# Designing an antibody against a DUF1488 family protein

The target is a DUF1488 family protein from Noviherbaspirillum: MANAQTVNARNPGLWISIKINADEFVVLLSDEALRKRFMDQSVGATPRAAYRKHRKLIDEVARRKFLQGCPRPITVGVDDFN

The starting antibody Fv, with each chain numbered sequentially: VH: QVQLVQSGAEVKKPGSSVKVSCKASGGSFSKHAISWVRQAPGQGLEWMGWIIPSEDITNYAQKFQGRVIITADESSNTAYMELNSLKSEDTAVYYCAKNQPLYSDSSSNFLTLTFGIWGQGTMVTVSS VL: DIVLTQTPLSLPVSLGDQASISCRSSQSLLDSDGDIYLHWYLQKPGQSPKLLIYKVSNRASGVPDRFSGSGSGTDFTLKISRVEAEDLGVYFCSQSYGFESVTFGAGTKLELK

Folding the sequences together gives this model.
């Protein structure tokens, strides 16, 4: 059996679970993507708040990558929103 | 109800390695995080890392990075923790623990670490 | 790193007493989304830990309502309204900072006088 991929704790992001039909998969949302694409510059803005505000779009991107067969875990980065 | 059954106690010499198993029965753990937590005699609890078997990903506590390897075999519903380069300070009871799902009825999808089910523990003694 | 400080380290009681255990965090645990990932576990003598309370105040399945949790920010409390013999053991608070790390308090031993 292949060794599990080790994620780096120094490369932070949000771990979420997303449903698609009767299936469910794990997604890593990069902090960089959330900060660069979805966070305003106001004091107190956080990656979790940015995800909640833009959940529909972010979830749609993650589902699209899942359906495209991208390698697991599905990772959503800055370049996924161009 | 899921139960986690661990392999038996081990006595090891310094410099060797140990591999502890954790088998789930009564249900699958493949989509859940399985963590390893240890407790030295008379001491508190120390988280070592987790694996999500269905995603084939791991995360290790910084203290153990480079020495611990956590794996899983979905077909046998079993997780493993291997600790290398053992020292006497590694003498402890080693527990596996399954994360309690916190997101099934929430408006948020965030994953967090809450250990709802624990194995019985495996004593590993490292002595020369 | 977040440090959880429990007090007292030992809490002698008589059966039927009320008991209160404190857990203080070195940093505020409040996320901007309002969730606080502070949990409580009980380890009875010779047993593995068992989850009692998750996210400050939610009782785990099968946990009697004599157990309650409260707090916010840096100060958290576990209360037992009427101590029974099966409640004796060591209580640990724990925090889970997202999915990245977990730390535990040093424990509070609930024991008979």
């Amino acid at each position: 059996m292949a060794n599990a991929q080790t994620v780096n704790a120094r490369n932070p992001g949000l771990w979420i679970s997303i449903k698609i039909n009767a299936d469910e998969f794990v997604v890593l949302l990069s902090d960089e993507a959330l900060r660069k694409r979805f966070m305003d510059q106001s004091v107190g803005a956080t990656p979790r708040a940015a995800y909640r505000k833009h959940r529909k779009l972010i979830d749609e991107v993650a589902r699209r990558k899942f359906l495209q067969g991208c390698p697991r875990p599905i990772t959503v980065g800055v370049d996924d929103f161009n | 109800q899921v139960q986690l059954v661990q392999s038996g106690a081990e006595v090891k010499k310094p410099g060797s390695s140990v591999k502890v198993s954790c088998k789930a029965s009564g249900g699958s753990f493949s989509k859940h995080a399985i963590s390893w937590v240890r407790q030295a005699p008379g001491q508190g609890l120390e988280w070592m890392g987790w694996i999500i078997p269905s995603e084939d990903i791991t995360n290790y506590a910084q203290k153990f990075q480079g020495r611990v390897i956590i794996t899983a075999d979905e077909s046998s519903n079993t997780a493993y923790m291997e600790l290398n380069s053992l020292k006497s300070e590694d003498t402890a009871v080693y527990y596996c623990a399954k994360n309690q799902p916190l997101y099934s009825d929430s408006s948020s999808n965030f994953l967090t670490l809450t250990f709802g089910i624990w194995g019985q523990g495996t004593m590993v003694t490292v002595s020369s | 790193d977040i440090v959880l400080t429990q007090t007292p380290l030992s809490l002698p009681v008589s059966l039927g007493d009320q008991a209160s255990i404190s857990c203080r965090s070195s940093q505020s645990l409040l996320d901007s989304d309002g969730d606080i990932y502070l949990h409580w576990y009980l380890q009875k003598p010779g047993q593995s830990p068992k989850l009692l309370i998750y996210k400050v105040s939610n009782r785990a399945s099968g946990v009697p309502d004599r157990f309650s949790g409260s707090g916010s920010g840096t100060d958290f409390t576990l209360k037992i309204s009427r101590v029974e013999a099966e409640d004796l053991g060591v209580y640990f608070c724990s925090q889970s900072y997202g999915f990245e790390s977990v730390t535990f308090g040093a424990g509070t031993k609930l024991e008979l006088k």

All structures and binding outcomes here are computed, not measured.

## CDR-L1 and the tip of CDR-H3

Which way does predicted affinity move with light-chain Asp31Asn, given that the aspartate forms a salt bridge with target Arg48? Upward, and this candidate becomes the working design. The asparagine makes no lasting target contact, and although heavy-chain Ile57 now rests against target Val7, the contacts do not readily explain the gain.

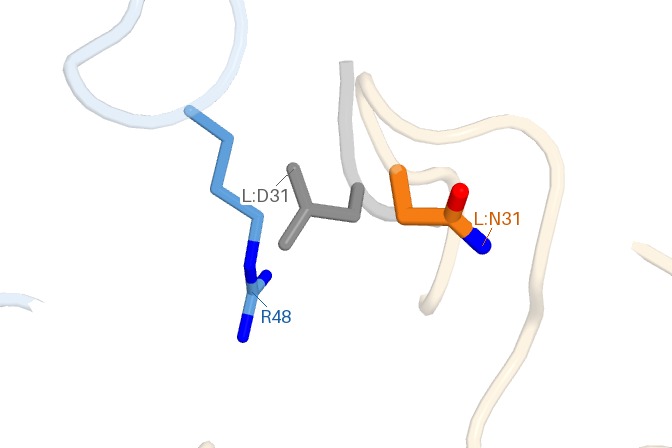
Light-chain Asp31Asn beside target Arg48, with the old side chain gray, the new one orange and target residues blue. Each close-up shows one of several predicted models, with close polar atoms joined by dashes; the description keeps to bonds found in a majority of the models.

Heavy-chain Leu111 makes a backbone hydrogen bond with target Trp15 and nestles against Trp15, Ile16, Ser17 and Val26. Is Leu111Pro likely to gain or lose affinity? It is predicted to lose, so we keep leucine. Proline has no backbone NH to donate, and both that bond and the Val26 contact disappear, probably loosening the loop's hold on the target strand.

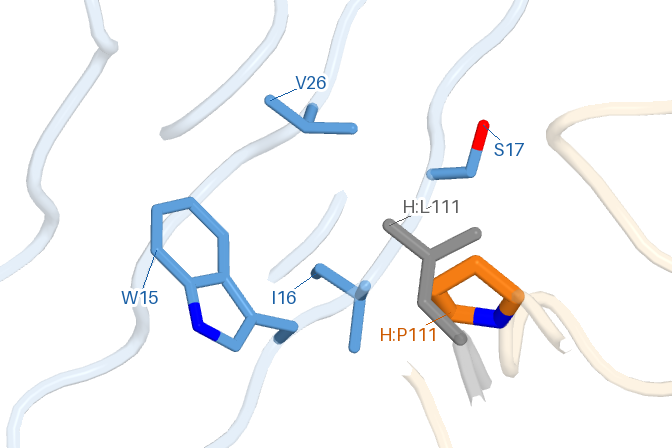
Heavy-chain Leu111Pro with target Trp15, Ile16, Ser17 and Val26.

Light-chain Gly34 has no lasting target contact. Does Gly34Ser retain less affinity than the working design? Yes, far less in the prediction. Serine only grazes target Arg52, while CDR-H3 loses its backbone bond to target Lys19. The loop may need a backbone shape that glycine adopts most easily.

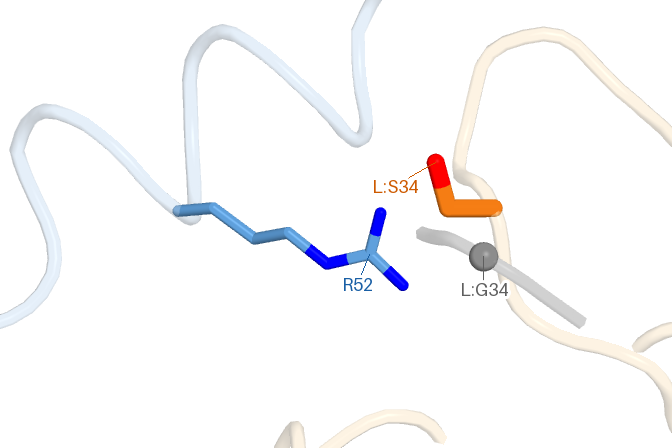
Light-chain Gly34Ser near target Arg52.

## CDR-H3 along the target's strand and helix

Heavy-chain Asn109 pairs backbones with target Ser17, and Phe110 lies against target Ile16, Arg48, Tyr51 and Arg52. Would you expect Asn109Asp/Phe110Asn to destabilise the complex? Yes, severely, according to the prediction. No reliable binding arrangement emerges, so new contacts cannot be read. Losing the aromatic ring is a plausible cause, but the swaps cannot be separated.

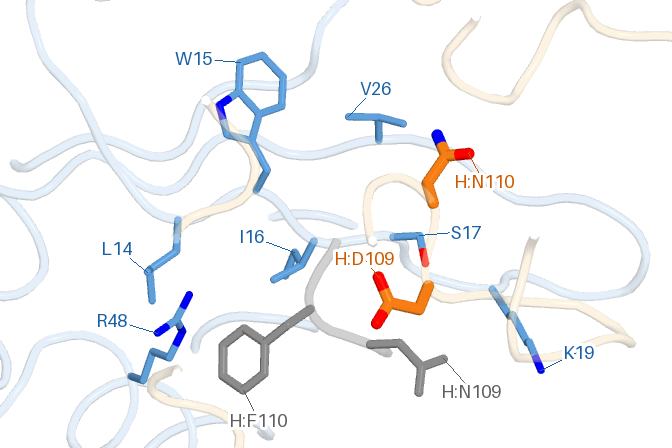
Heavy-chain Asn109Asp/Phe110Asn, overlaid on the working design's pose, with target residues including Ile16, Ser17 and Arg48.

Heavy-chain Tyr103 brushes target Glu24, and light-chain Phe99 leans on target Trp15. Where does predicted affinity go with heavy-chain Tyr103Arg/light-chain Phe99Thr? Sharply downward. Arginine only skims target Ser17, Ile18, Lys19 and Glu24, and threonine scarcely reaches Trp15. Lost aromatic packing may be responsible, though neither swap is tested alone.

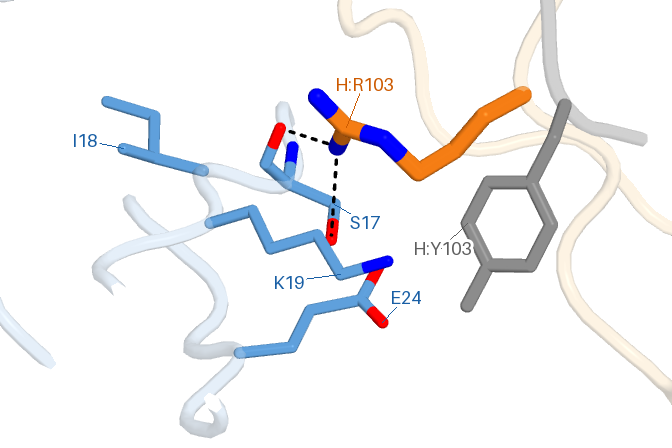
Heavy-chain Tyr103Arg with target Ser17, Ile18, Lys19 and Glu24.

Is heavy-chain Asn109Tyr, replacing the residue that pairs backbones with target Ser17, likely to gain or lose affinity? It is predicted to gain, and becomes the working design. Tyrosine keeps the pairing, adds another hydrogen bond to Ser17 and packs against it. Its broad ring probably covers the strand better than the short amide does.

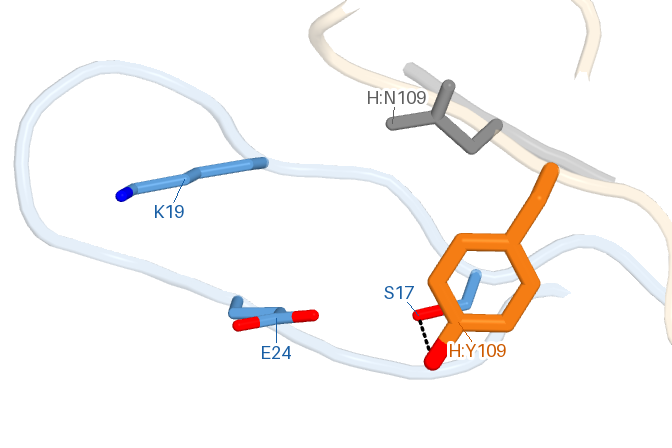
Heavy-chain Asn109Tyr with target Ser17, Lys19 and Glu24.

Heavy-chain Ser107 pairs backbones with target Lys19 and hydrogen-bonds to target Arg55, while Tyr109 lies on target Ser17. Does Ser107Gly/Tyr109Arg retain less affinity? Yes, it is predicted to. Both backbone pairings survive, but glycine loses Arg55. Arginine forms a salt bridge with target Glu24 while crowding the positive Lys19. That repulsion, or a floppier loop, could outweigh the bridge.

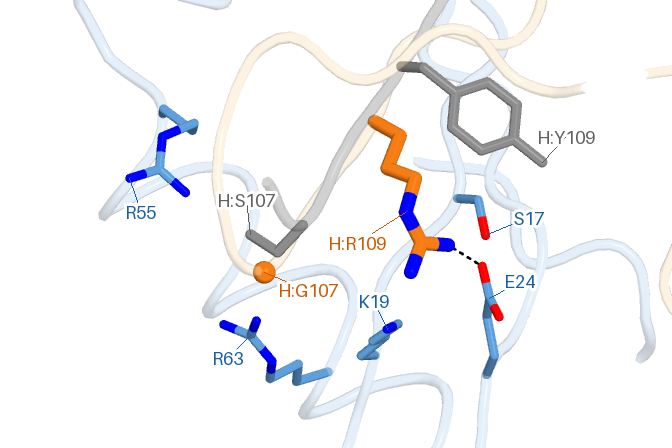
Heavy-chain Ser107Gly/Tyr109Arg with target Ser17, Lys19, Glu24, Arg55 and Arg63.

Would you expect heavy-chain Ser107Asp, replacing that same partner of target Lys19 and Arg55, to destabilise the complex? No, predicted stability stays about the same, and we keep serine. Aspartate preserves the Lys19 backbone bond and gives up Arg55, suggesting that the Arg55 bonds contribute little.

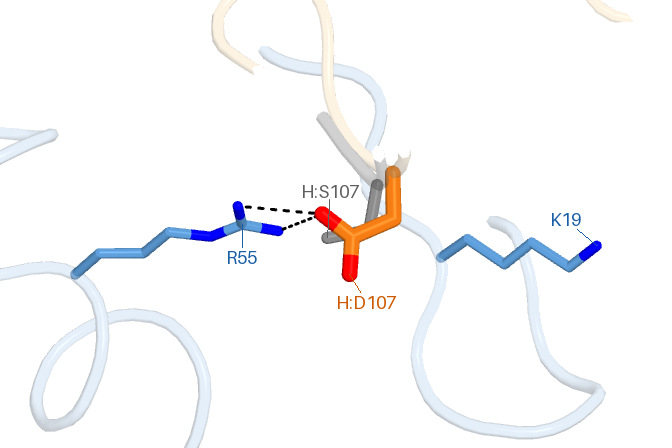
Heavy-chain Ser107Asp with target Lys19 and Arg55.

## CDR-H2 and the charged contacts

Heavy-chain Asp56 sits against target Ala4, and light-chain Phe99 against target Trp15. Which way does heavy-chain Asp56Phe/light-chain Phe99Arg move predicted affinity? Far downward. The new phenylalanine barely meets target Ala4 and Gln5. Arginine leaves Trp15 for target Gly13 and a salt bridge with target Asp31. Both candidates that replace Phe99 fare badly, hinting that its ring matters, but each carries a second swap.

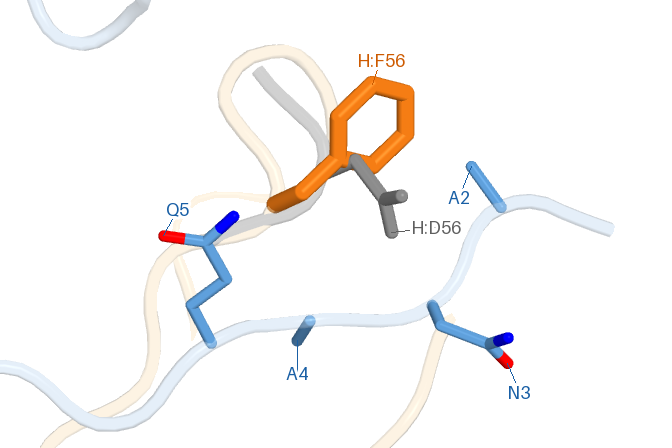
Heavy-chain Asp56Phe with target Ala2, Asn3, Ala4 and Gln5.

Heavy-chain Ser107 still bonds to target Lys19 and Arg55, whereas light-chain Asn31 has no steady partner. Is heavy-chain Ser107Asp/light-chain Asn31Asp likely to gain or lose affinity? It is predicted to gain, and both swaps enter the working design. Asp107 keeps the Lys19 pairing and forms a salt bridge with target Arg63. The restored Asp31 bridges to target Arg48 and hydrogen-bonds to target Thr46.

Acidic side chains plausibly suit this arginine-rich face. Yet Ser107Asp alone changed little, and removing Asp31 helped earlier, so the benefit seems to depend on the surrounding residues.

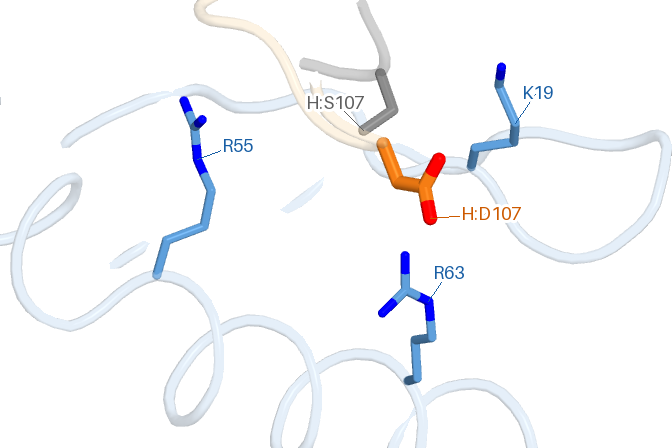
Heavy-chain Ser107Asp with target Lys19, Arg55 and Arg63.

Heavy-chain Ile57 fits against target Val7, Trp15 and Pro73. Does Ile57Ser retain less affinity? Yes, far less is predicted. Serine hardly reaches those residues, and neighbouring hydrogen bonds to target Gln5 and Thr6 vanish. Isoleucine's hydrophobic bulk probably fills this patch and steadies the target's N-terminal segment.

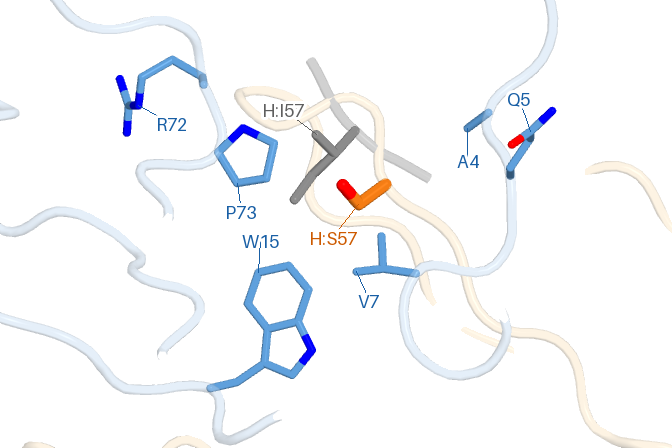
Heavy-chain Ile57Ser with target residues including Val7, Trp15 and Pro73.

## Around the CDR3 loops

Would you expect heavy-chain Leu111Ser to destabilise the complex, given leucine's contacts with target Trp15, Ile16, Ser17 and Val26? Yes, the modelled complex is less stable. Serine keeps the Trp15 backbone bond and adds hydrogen bonds to Ile16 and Ser17, but, like proline, misses Val26. Polar bonds apparently cannot replace leucine's nonpolar reach.

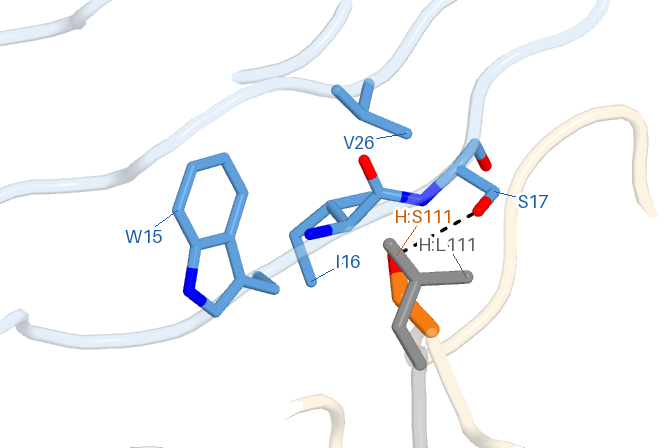
Heavy-chain Leu111Ser with target Trp15, Ile16, Ser17 and Val26.

Heavy-chain Asp56 now contacts target Ala4 and Gln5, and Phe110 covers target Arg48, Tyr51 and Arg52. Where does predicted affinity move with Asp56Thr/Phe110Glu? Downward. Threonine loses a hydrogen bond to Ala4. Glutamate forms salt bridges with target Arg52 and Arg55, but light-chain Asp33 loses Arg52 and heavy-chain Asp107 loses target Arg63. The new charge may merely compete for partners, though either swap could be responsible.

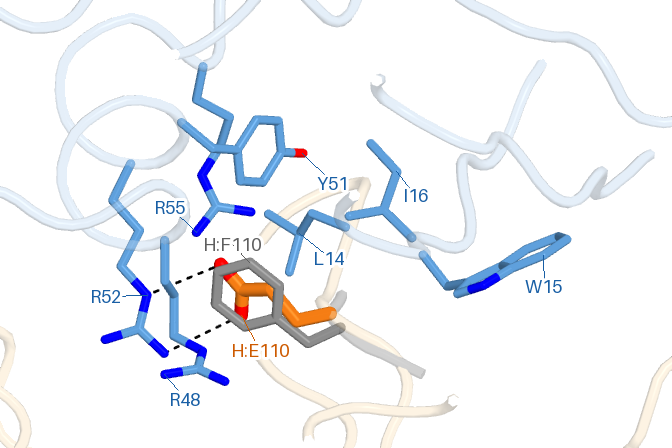
Heavy-chain Phe110Glu with target residues including Arg48, Tyr51, Arg52 and Arg55.

Heavy-chain Asp107 holds target Lys19 by its backbone and Arg63 by its charge. Is Asp107Trp likely to gain or lose affinity? A loss is predicted. Tryptophan keeps only the backbone bond, and light-chain Asp31 also loses its bridge to target Arg48. The missing charge pairs probably account for the decline.

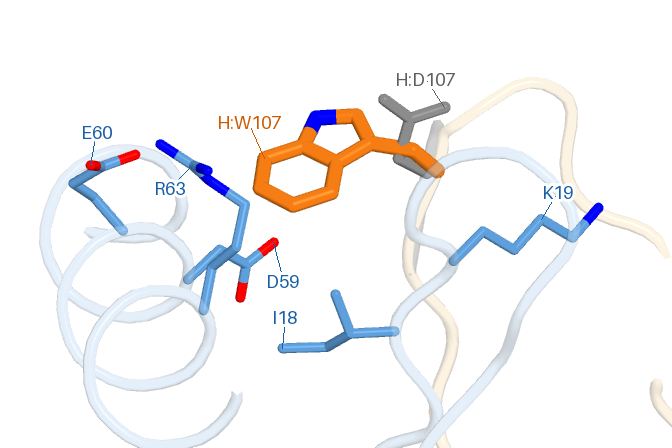
Heavy-chain Asp107Trp with target Ile18, Lys19, Asp59, Glu60 and Arg63.

Light-chain Tyr97 just grazes target Arg48. Does Tyr97Trp retain less affinity? No, it is predicted to retain about the same, and tyrosine stays. Tryptophan makes no lasting target contact, suggesting that this position is peripheral.

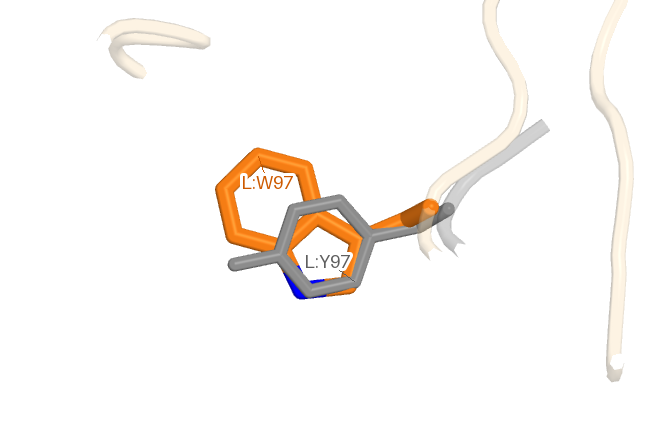
Light-chain Tyr97Trp, with no target residue close enough to draw.

## The whole interface

The best design carries heavy-chain Ser107Asp/Asn109Tyr, with the light chain back at its starting sequence. It is predicted to bind far better than the start, with a confidently modelled interface.

Its sequence is: VH: QVQLVQSGAEVKKPGSSVKVSCKASGGSFSKHAISWVRQAPGQGLEWMGWIIPSEDITNYAQKFQGRVIITADESSNTAYMELNSLKSEDTAVYYCAKNQPLYSDSDSYFLTLTFGIWGQGTMVTVSS VL: DIVLTQTPLSLPVSLGDQASISCRSSQSLLDSDGDIYLHWYLQKPGQSPKLLIYKVSNRASGVPDRFSGSGSGTDFTLKISRVEAEDLGVYFCSQSYGFESVTFGAGTKLELK

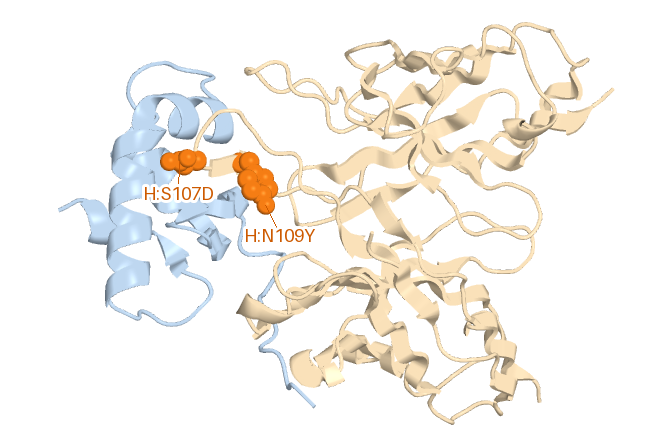
The final complex, with the target pale blue, the binder pale orange and side chains that differ from the start as orange spheres.

What, then, does this target want? The predictions favor a CDR-H3 whose backbone pairs with target Lys19, Ser17 and Trp15 through heavy-chain positions 107, 109 and 111, with tyrosine at 109. They favor hydrophobic side chains around target Trp15, especially heavy-chain Ile57 and Leu111. Heavy-chain Phe110 and light-chain Phe99 also look worth keeping, although they were only changed in pairs.

Facing the target's arginines, the predictions favor acids: heavy-chain Asp107 for Arg63 together with light-chain Asp31 for Arg48, while the untested light-chain Asp33 and Asp35 meet Arg52. They argue against proline at heavy-chain 111, replacing light-chain Gly34, and trading hydrophobic packing for small polar or charged side chains, even when new hydrogen bonds or salt bridges appear.